# Tuning a minibinder against a Streptomyces antitoxin

The target is a type II toxin-antitoxin system prevent-host-death family antitoxin from Streptomyces mirabilis.

Target sequence: MAAEQGIRIAEDGTPEVAMTHARANLTEFIREVRWGKKVSAFTERGERTAYVVPPEYFDQAQSDRRMVTAFHAVMSELPADERPQKFLELLVKKLDTMDSS

Starting binder sequence: SSPYMEARNEALELLKEVAKEILAAGRAEEALDEWVSAFMEFLSIMREFNLGRISDEEGERKMRELMEKARRILEKYGR

Predicted complex (target, then binder):
Amino acid sequence: MAAEQGIRIAEDGTPEVAMTHARANLTEFIREVRWGKKVSAFTERGERTAYVVPPEYFDQAQSDRRMVTAFHAVMSELPADERPQKFLELLVKKLDTMDSS
Amino acid sequence: SSPYMEARNEALELLKEVAKEILAAGRAEEALDEWVSAFMEFLSIMREFNLGRISDEEGERKMRELMEKARRILEKYGR
């Protein structure tokens, strides 16, 4: 499963690897993140410094962020209660544009 | 791809389709509150999943329930 040396499970369930063990185990750690599908972290002196995430997790998070941003952008350009047709048109257009990337 | 991700993508596509049908019918004034409520629910399920608060199975179930709500909106305001 995980590389038994250096991988610890934090209180929130997140796998952690101290930087001192990361270099020696990088390929195996990445493989475990990919197949285990878990957001994991590198630590330095007990504090998280970076996360390693499965590709699907990153893609989903970026898509989610773009959708929230699009919603807020449309809300600030057009009061929905004044121009509901235009509001919905603009929001759908932005959502469709994100799918083309 | 996981069952959650498949359901999430299907729900998003359905919500977009429903919005396009509302627009084509010219009924956004009538439908917007319900559609936005559904869209905000969609975003909420995504946030709960990303925060690890719900499992893949629960997320999939919530997305399928949302799709049923979206279909009811379509029946009400579309053709």

Every structure and binding effect described here is predicted by computation rather than measured.

## 1. Y4Q

The first mutant replaces Y4, in the binder's first helix, where it has no consistent contact with the target. The modelled interface deteriorates. Q4 only grazes target Q60, and binder L32, far away, loses contact with target L88. A subtle shift in pose may be responsible, though the local contacts offer no explanation.

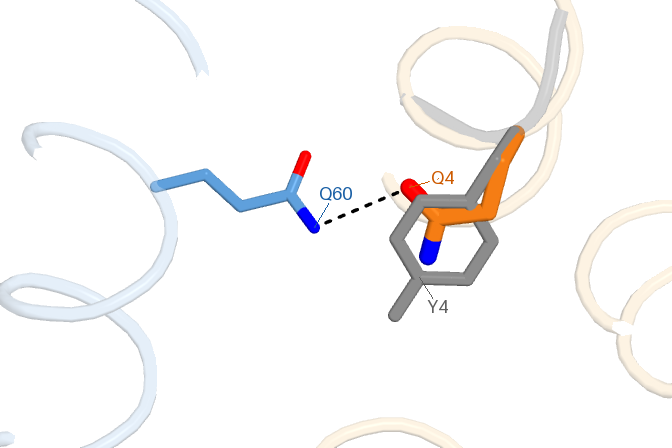
Y4Q near target Q60, with the old binder overlaid on the new pose, the old side chain gray, the new one orange and target residues blue. Each close-up shows one of several predicted models, with close polar atoms joined by dashes; some don't hold up in repeat predictions, and the text doesn't count them.

## 2. A28M/N50V

Both positions lie in the binder's second helix: A28 sits against target P84 and Q85, while N50 hydrogen-bonds to target Y57 and D64. The calculation strongly disfavors the pair, and no reliable bound arrangement emerges. Methionine may crowd a space suited to alanine, and valine lacks a polar side chain, but their effects cannot be separated.

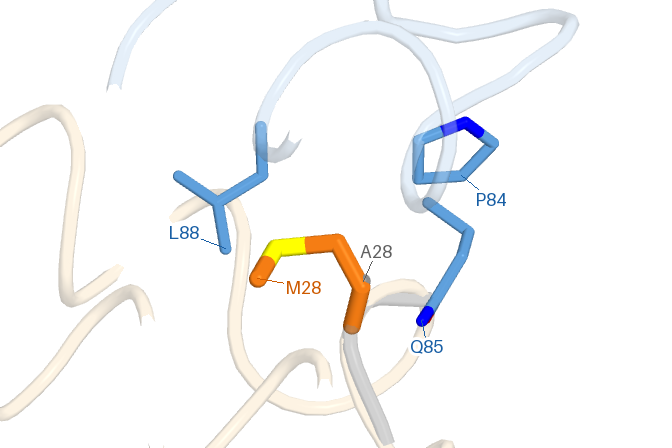
A28M beside target P84, Q85 and L88, with the mutant overlaid on the earlier pose.

## 3. M5F/L32F/R53E

In the binder, M5 of the first helix brushes target Q60, and L32 of the second nestles among target A80, P84, F87 and L88. Loop residue R53 has no regular partner. The combination is computed to be neutral.

F5 reaches target E56, Y57 and Q60, F32 gives up A80, and E53 stays unengaged. Elsewhere, binder S1 gains a hydrogen bond to target E56 and F39 meets target L91, while L23 loses its backbone hydrogen bond to target Q85. Gains and losses may cancel.

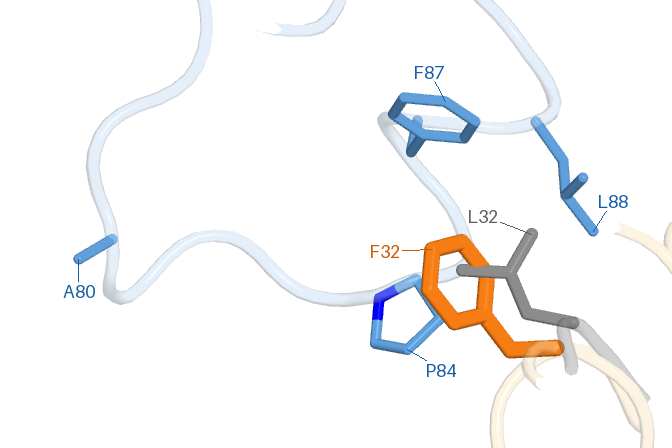
L32F among target A80, P84, F87 and L88.

## 4. M46P

Binder M46, late in the second helix, rests on target D64 and M67. With proline here, the modelled interface improves, and this mutant becomes the parent sequence.

P46 touches only D64, so the contacts do not explain the gain. Proline usually strains a helix, and a small bend could conceivably seat the neighboring residues better.

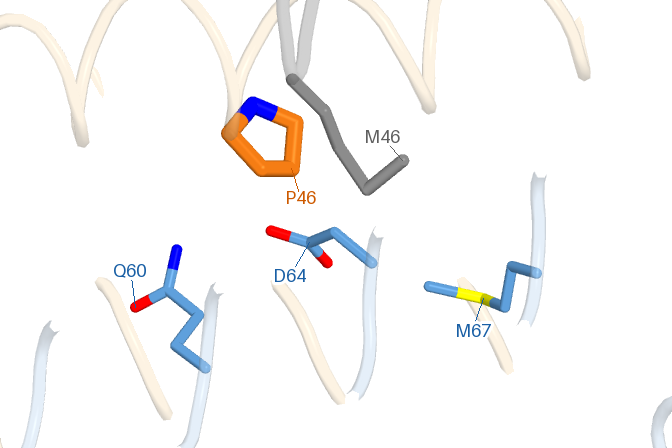
M46P beside target Q60, D64 and M67.

## 5. L23Q

Near the end of the binder's first helix, L23 lies across target Q85, L88 and E89 and makes a backbone hydrogen bond to Q85. Glutamine is computed to be unfavorable. It retains L88 and E89 but loses Q85 altogether. A polar amide is probably a poorer cover than leucine for this partly hydrophobic patch.

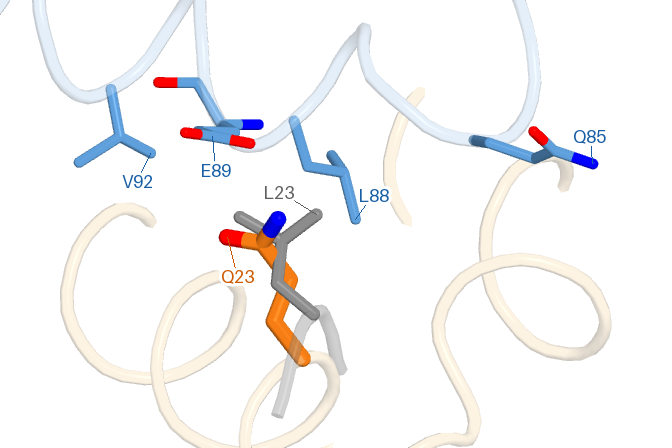
L23Q with target Q85, L88, E89 and V92.

## 6. K16H/L43I

K16, in the binder's first helix, leans on target L95 and forms salt bridges with D96 and D99. Binder L43, in the second, contacts target M67 and V68. The mutant is heavily disfavored by the calculation, which finds no dependable pose. Histidine's ring or isoleucine's branch near the backbone might fit badly, but neither is tested alone.

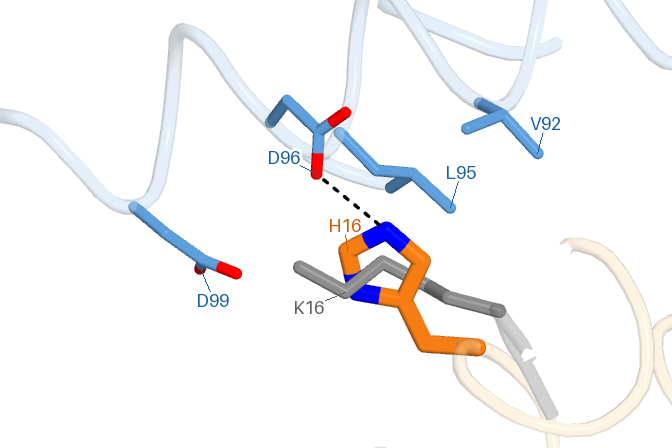
K16H near target V92, L95, D96 and D99.

## 7. K20R

Binder K20, in the first helix, touches target V92 and pairs with D96. Swapping in arginine leaves the modelled interface about level. R20 keeps the salt bridge and lets go of V92, suggesting that either positive side chain serves and that this V92 contact is dispensable.

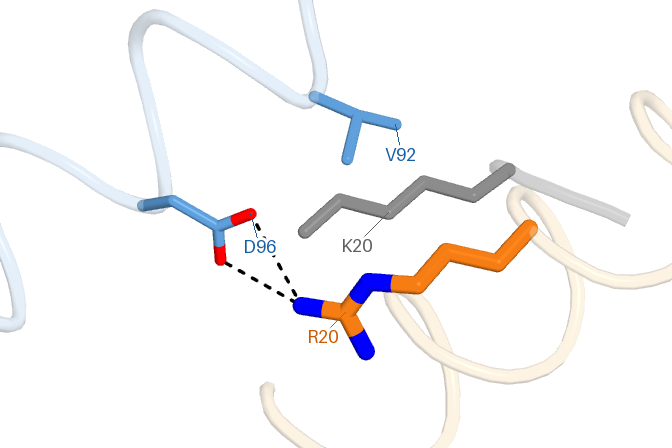
K20R with target V92 and D96.

## 8. K16L/L32F/N50S

Binder K16 engages target L95, D96 and D99, and L32 meets target P84, F87 and L88. In the current parent sequence, N50 rests on target Y57 and hydrogen-bonds to Q60. The calculation has no clear preference for or against this mutant.

L16 keeps only L95, F32 trades L88 for A80, and S50 just skims Y57. Binder I22 also leaves target L88, and L23 loses its backbone bond to Q85. The lost polar contacts apparently contribute little, unless another change compensates.

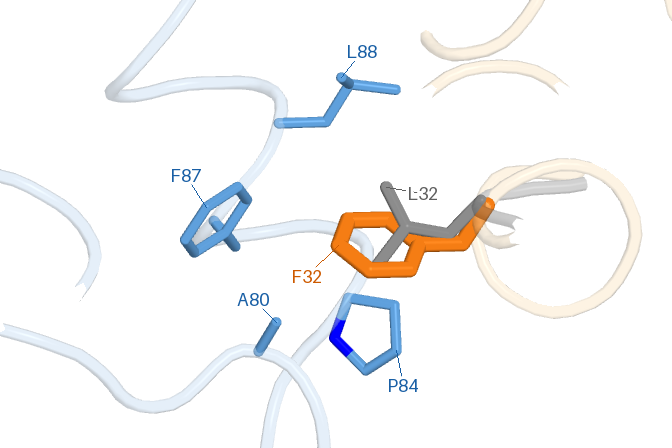
L32F alongside target A80, P84, F87 and L88.

## 9. L32M

Here binder L32 changes alone, at its seat against target P84, F87 and L88. Methionine is computed to be neutral. It holds P84 and F87 but not L88, consistent with a hydrophobic site that accepts several shapes.

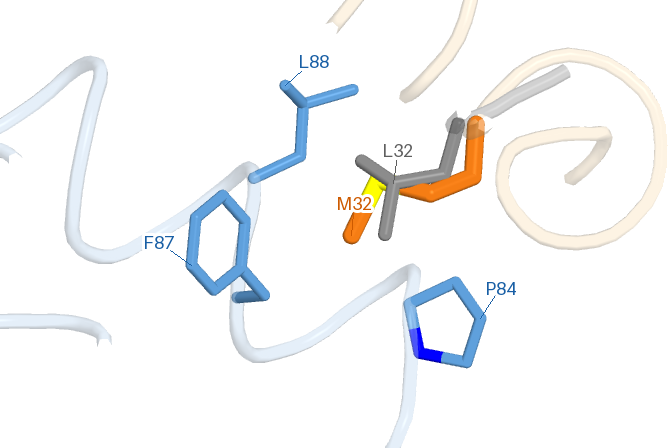
L32M with target P84, F87 and L88.

## 10. L12P/R27Y

L12, midway along the binder's first helix, contacts target M67, while R27, at the start of the second, lightly touches target Q85. The pair is computed to be highly unfavorable, with no trustworthy pose. Proline could disrupt the middle of a contact helix, making it the likelier cause, though tyrosine cannot be excluded.

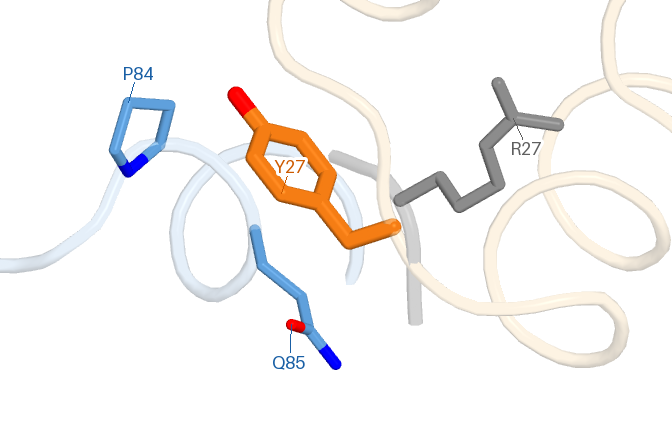
R27Y near target P84 and Q85.

## 11. M5F/G52R

Binder M5 now rests on target Q60, and G52, in the loop after the second helix, has no lasting target contact. The calculation favors this mutant, which takes over as the parent sequence.

F5 lies against target E56 and Y57. R52 reaches the target's strand region, hydrogen-bonding to T14 and touching V39 and Y51, despite the positive R48 nearby. Binder S1 and R8 gain hydrogen bonds to target E56 and Q60 respectively, and binder L43 meets target F71. Both larger side chains plausibly extend the interface, but neither can take sole credit.

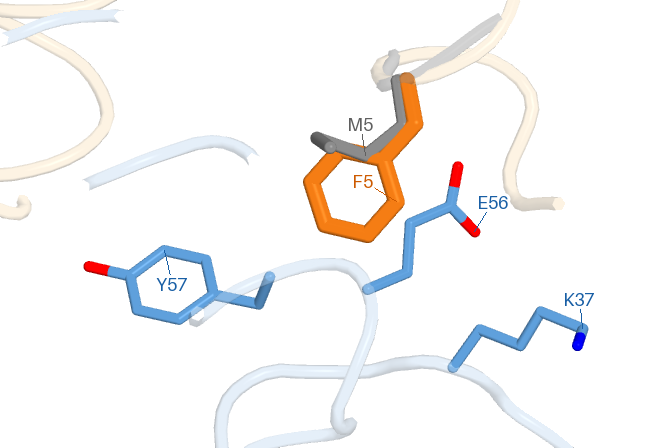
M5F with target K37, E56 and Y57, the old binder overlaid on the new pose.

## 12. L23M/E29F

Binder L23 covers target Q85, L88 and E89, and E29, early in the second helix, touches target P84. The modelled interface is essentially unchanged.

M23 covers the same residues without the backbone hydrogen bond, F29 stays on P84, and binder A19 and I22 slip off target L88. Compared with L23Q, this suggests that hydrophobic character at binder position 23 matters more than that bond.

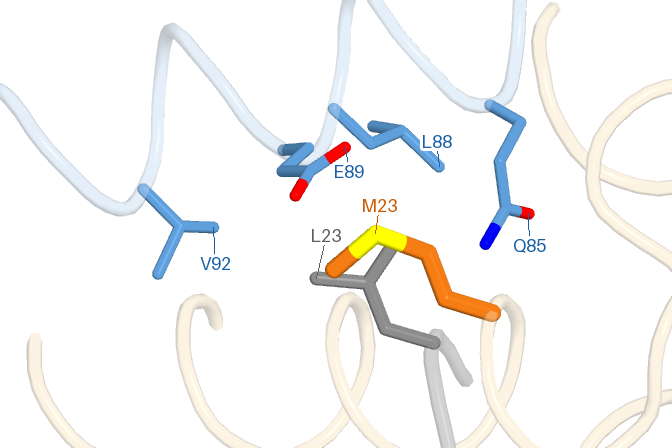
L23M beside target Q85, L88, E89 and V92.

## 13. L23R/P46V/D56E

This mutant alters binder L23 at the target's Q85, L88 and E89 patch, P46 against target D64, and D56, in the third helix, which grazes target K37. The modelled interface deteriorates sharply.

R23 keeps its neighbors and even adds a salt bridge to E89, V46 still touches D64, and E56 finds no regular partner. However, binder S1 and F5 lose target E56, and binder R8 loses its hydrogen bond to Q60. Removing the proline or placing charge on the hydrophobic patch could each contribute.

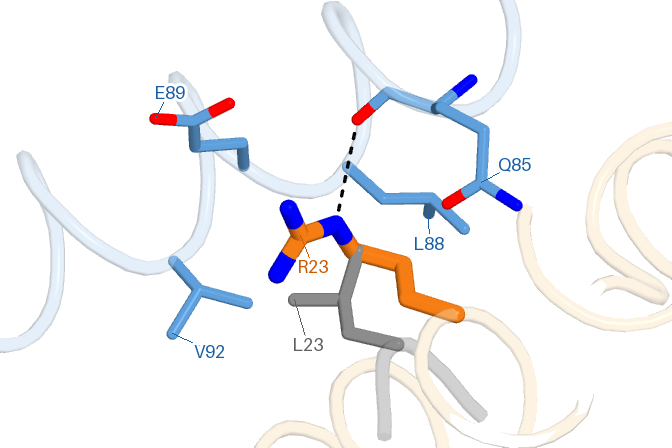
L23R with target Q85, L88, E89 and V92.

## 14. R8H/M40E/D56Q

R8, in the binder's first helix, hydrogen-bonds to target Q60 and S63 and forms a salt bridge with D64. Binder M40, in the second, rests on target F71, and D56 skims target K37. The trio is computed to be favorable and is adopted as the parent sequence.

H8 touches Q60 and hydrogen-bonds to D64, while E40 remains on F71. Q56 contacts target K38 and hydrogen-bonds to the backbone of K37 and V39. Binder F5 adds target K37 and a backbone bond to Q60, which N9 also bonds to, while hydrogen bonds from binder S1 to E56 and N50 to D64 disappear. Glutamine's ability to both donate and accept hydrogen bonds may suit the exposed target backbone, although its contribution is not isolated.

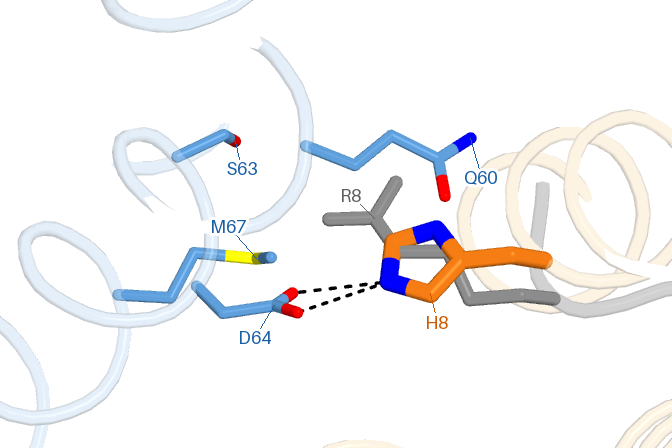
R8H among target Q60, S63, D64 and M67.

## 15. L32R/N50P/K62F

Binder L32 sits among target A80, P84, F87 and L88, N50 touches and hydrogen-bonds to target Y57, and K62, in the third helix, has no consistent partner. The calculation disfavors the mutant by a wide margin.

R32 loses L88, P50 touches Y57 without bonding, and F62 remains unengaged. Binder H8 and V36 gain contacts, but F5 loses target K37, and both F5 and N9 lose their hydrogen bonds to Q60. Charge in a hydrophobic site and another proline in the helix are both plausible causes.

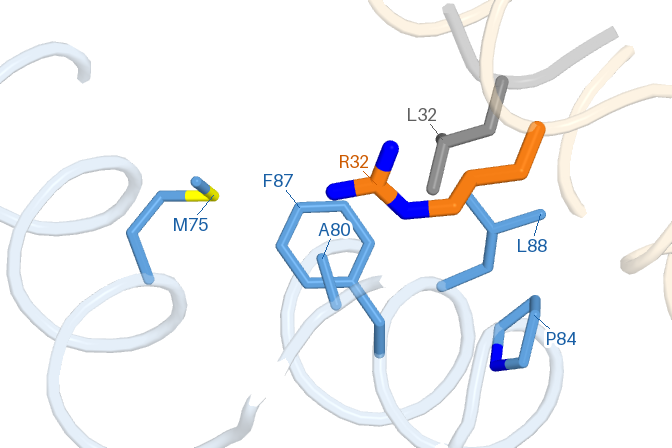
L32R among target M75, A80, P84, F87 and L88.

## 16. N9D/L32F

N9, in the binder's first helix, hydrogen-bonds to target Q60, and L32 occupies its usual hydrophobic site. This pair is computed to make little difference.

D9 preserves the bond, and F32 keeps P84, F87 and L88 but not A80. Binder H8 settles against target D64, while A19 and I22 lose target L88 and L23 loses its backbone bond. Both replacements retain the key chemistry, which may explain the tolerance.

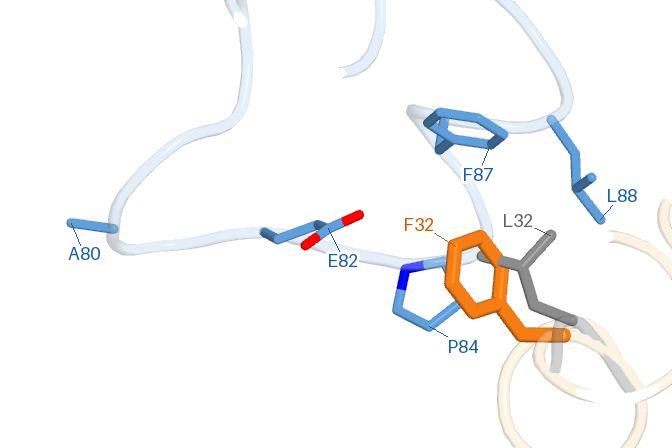
L32F near target A80, E82, P84, F87 and L88.

## 17. K16D

This substitution reverses the charge of binder K16, which touches target L95 and pairs with D96 and D99. The modelled interface holds roughly steady, although D16 loses those contacts and sits near the like-charged D96. Together with K16L, this suggests the salt bridges add little, perhaps because water screens them, and that their loss alone does not explain K16H/L43I.

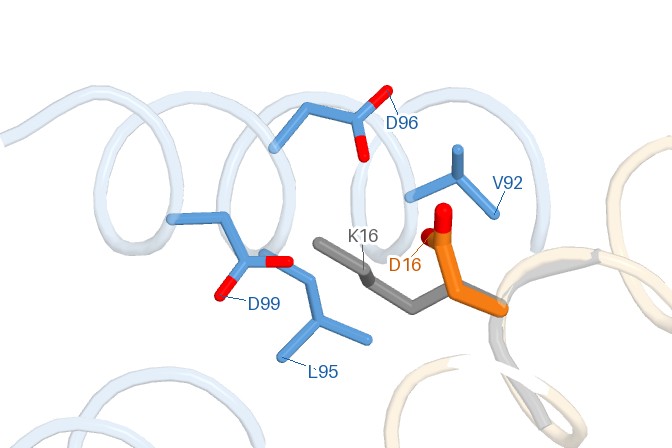
K16D with target V92, L95, D96 and D99.

## 18. L23S/I54T/E57F

Binder L23 covers target Q85, L88 and E89, loop residue I54 brushes target D12, and E57, in the third helix, forms a salt bridge with target K38. The mutant is computed to be very unfavorable.

S23 retains only the backbone bond to Q85, and neither T54 nor F57 holds a target contact. Binder H8 gains a hydrogen bond to target Q60, but F5 and N9 lose theirs, and F5 leaves K37. Uncovering the hydrophobic patch and removing the salt bridge may both hurt.

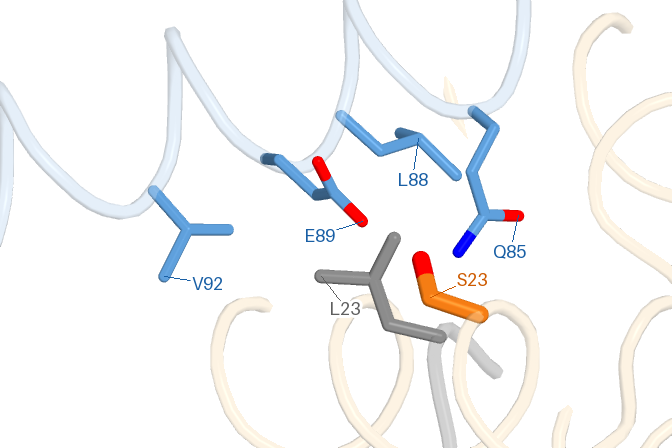
L23S beside target Q85, L88, E89 and V92.

## What this target wants

The best design is mutant 14, carrying M5F/R8H/M40E/M46P/G52R/D56Q. The calculation favors it greatly over the start and models its interface with confidence.

Final binder sequence: SSPYFEAHNEALELLKEVAKEILAAGRAEEALDEWVSAFEEFLSIPREFNLRRISQEEGERKMRELMEKARRILEKYGR

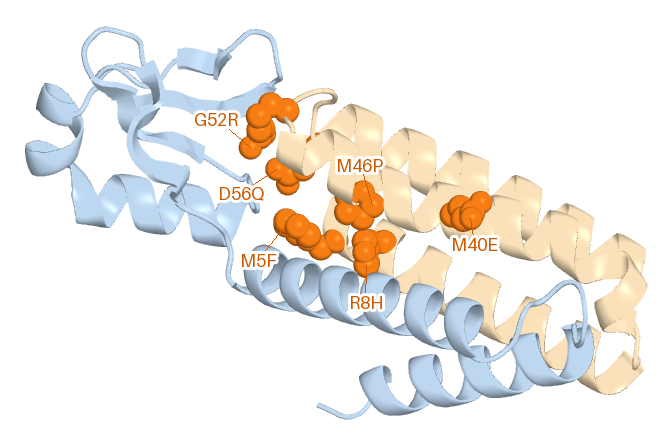
The final complex, with the target pale blue, the binder pale orange and side chains that differ from the start as orange spheres.

The predictions favor hydrophobic coverage of the target's helices. Binder L12 and F42 meet target M67, and L43 meets V68. Binder V36, W35 and F39 cover the surface formed by target F71, L88, L91 and L95, though most of these positions go untested. Binder position 23 prefers leucine or methionine over target L88, and position 32 accepts leucine, methionine or phenylalanine near target P84 and F87.

At the other end, the calculation favors proline at binder position 46, for unclear reasons, and combinations that broaden the contact. These put binder F5 against target Y57, H8 by Q60 and D64, R52 against D12, T14 and Y51, and Q56 along the backbone of K37 and V39. Binder position 16 tolerates even charge reversal, and position 20 takes lysine or arginine.

The predictions argue against polar or charged side chains at binder position 23, and against Y4Q. Arginine at 32, methionine at 28, proline at 12 or 50, and the K16H/L43I pair also warrant caution, although that evidence comes only from combined substitutions.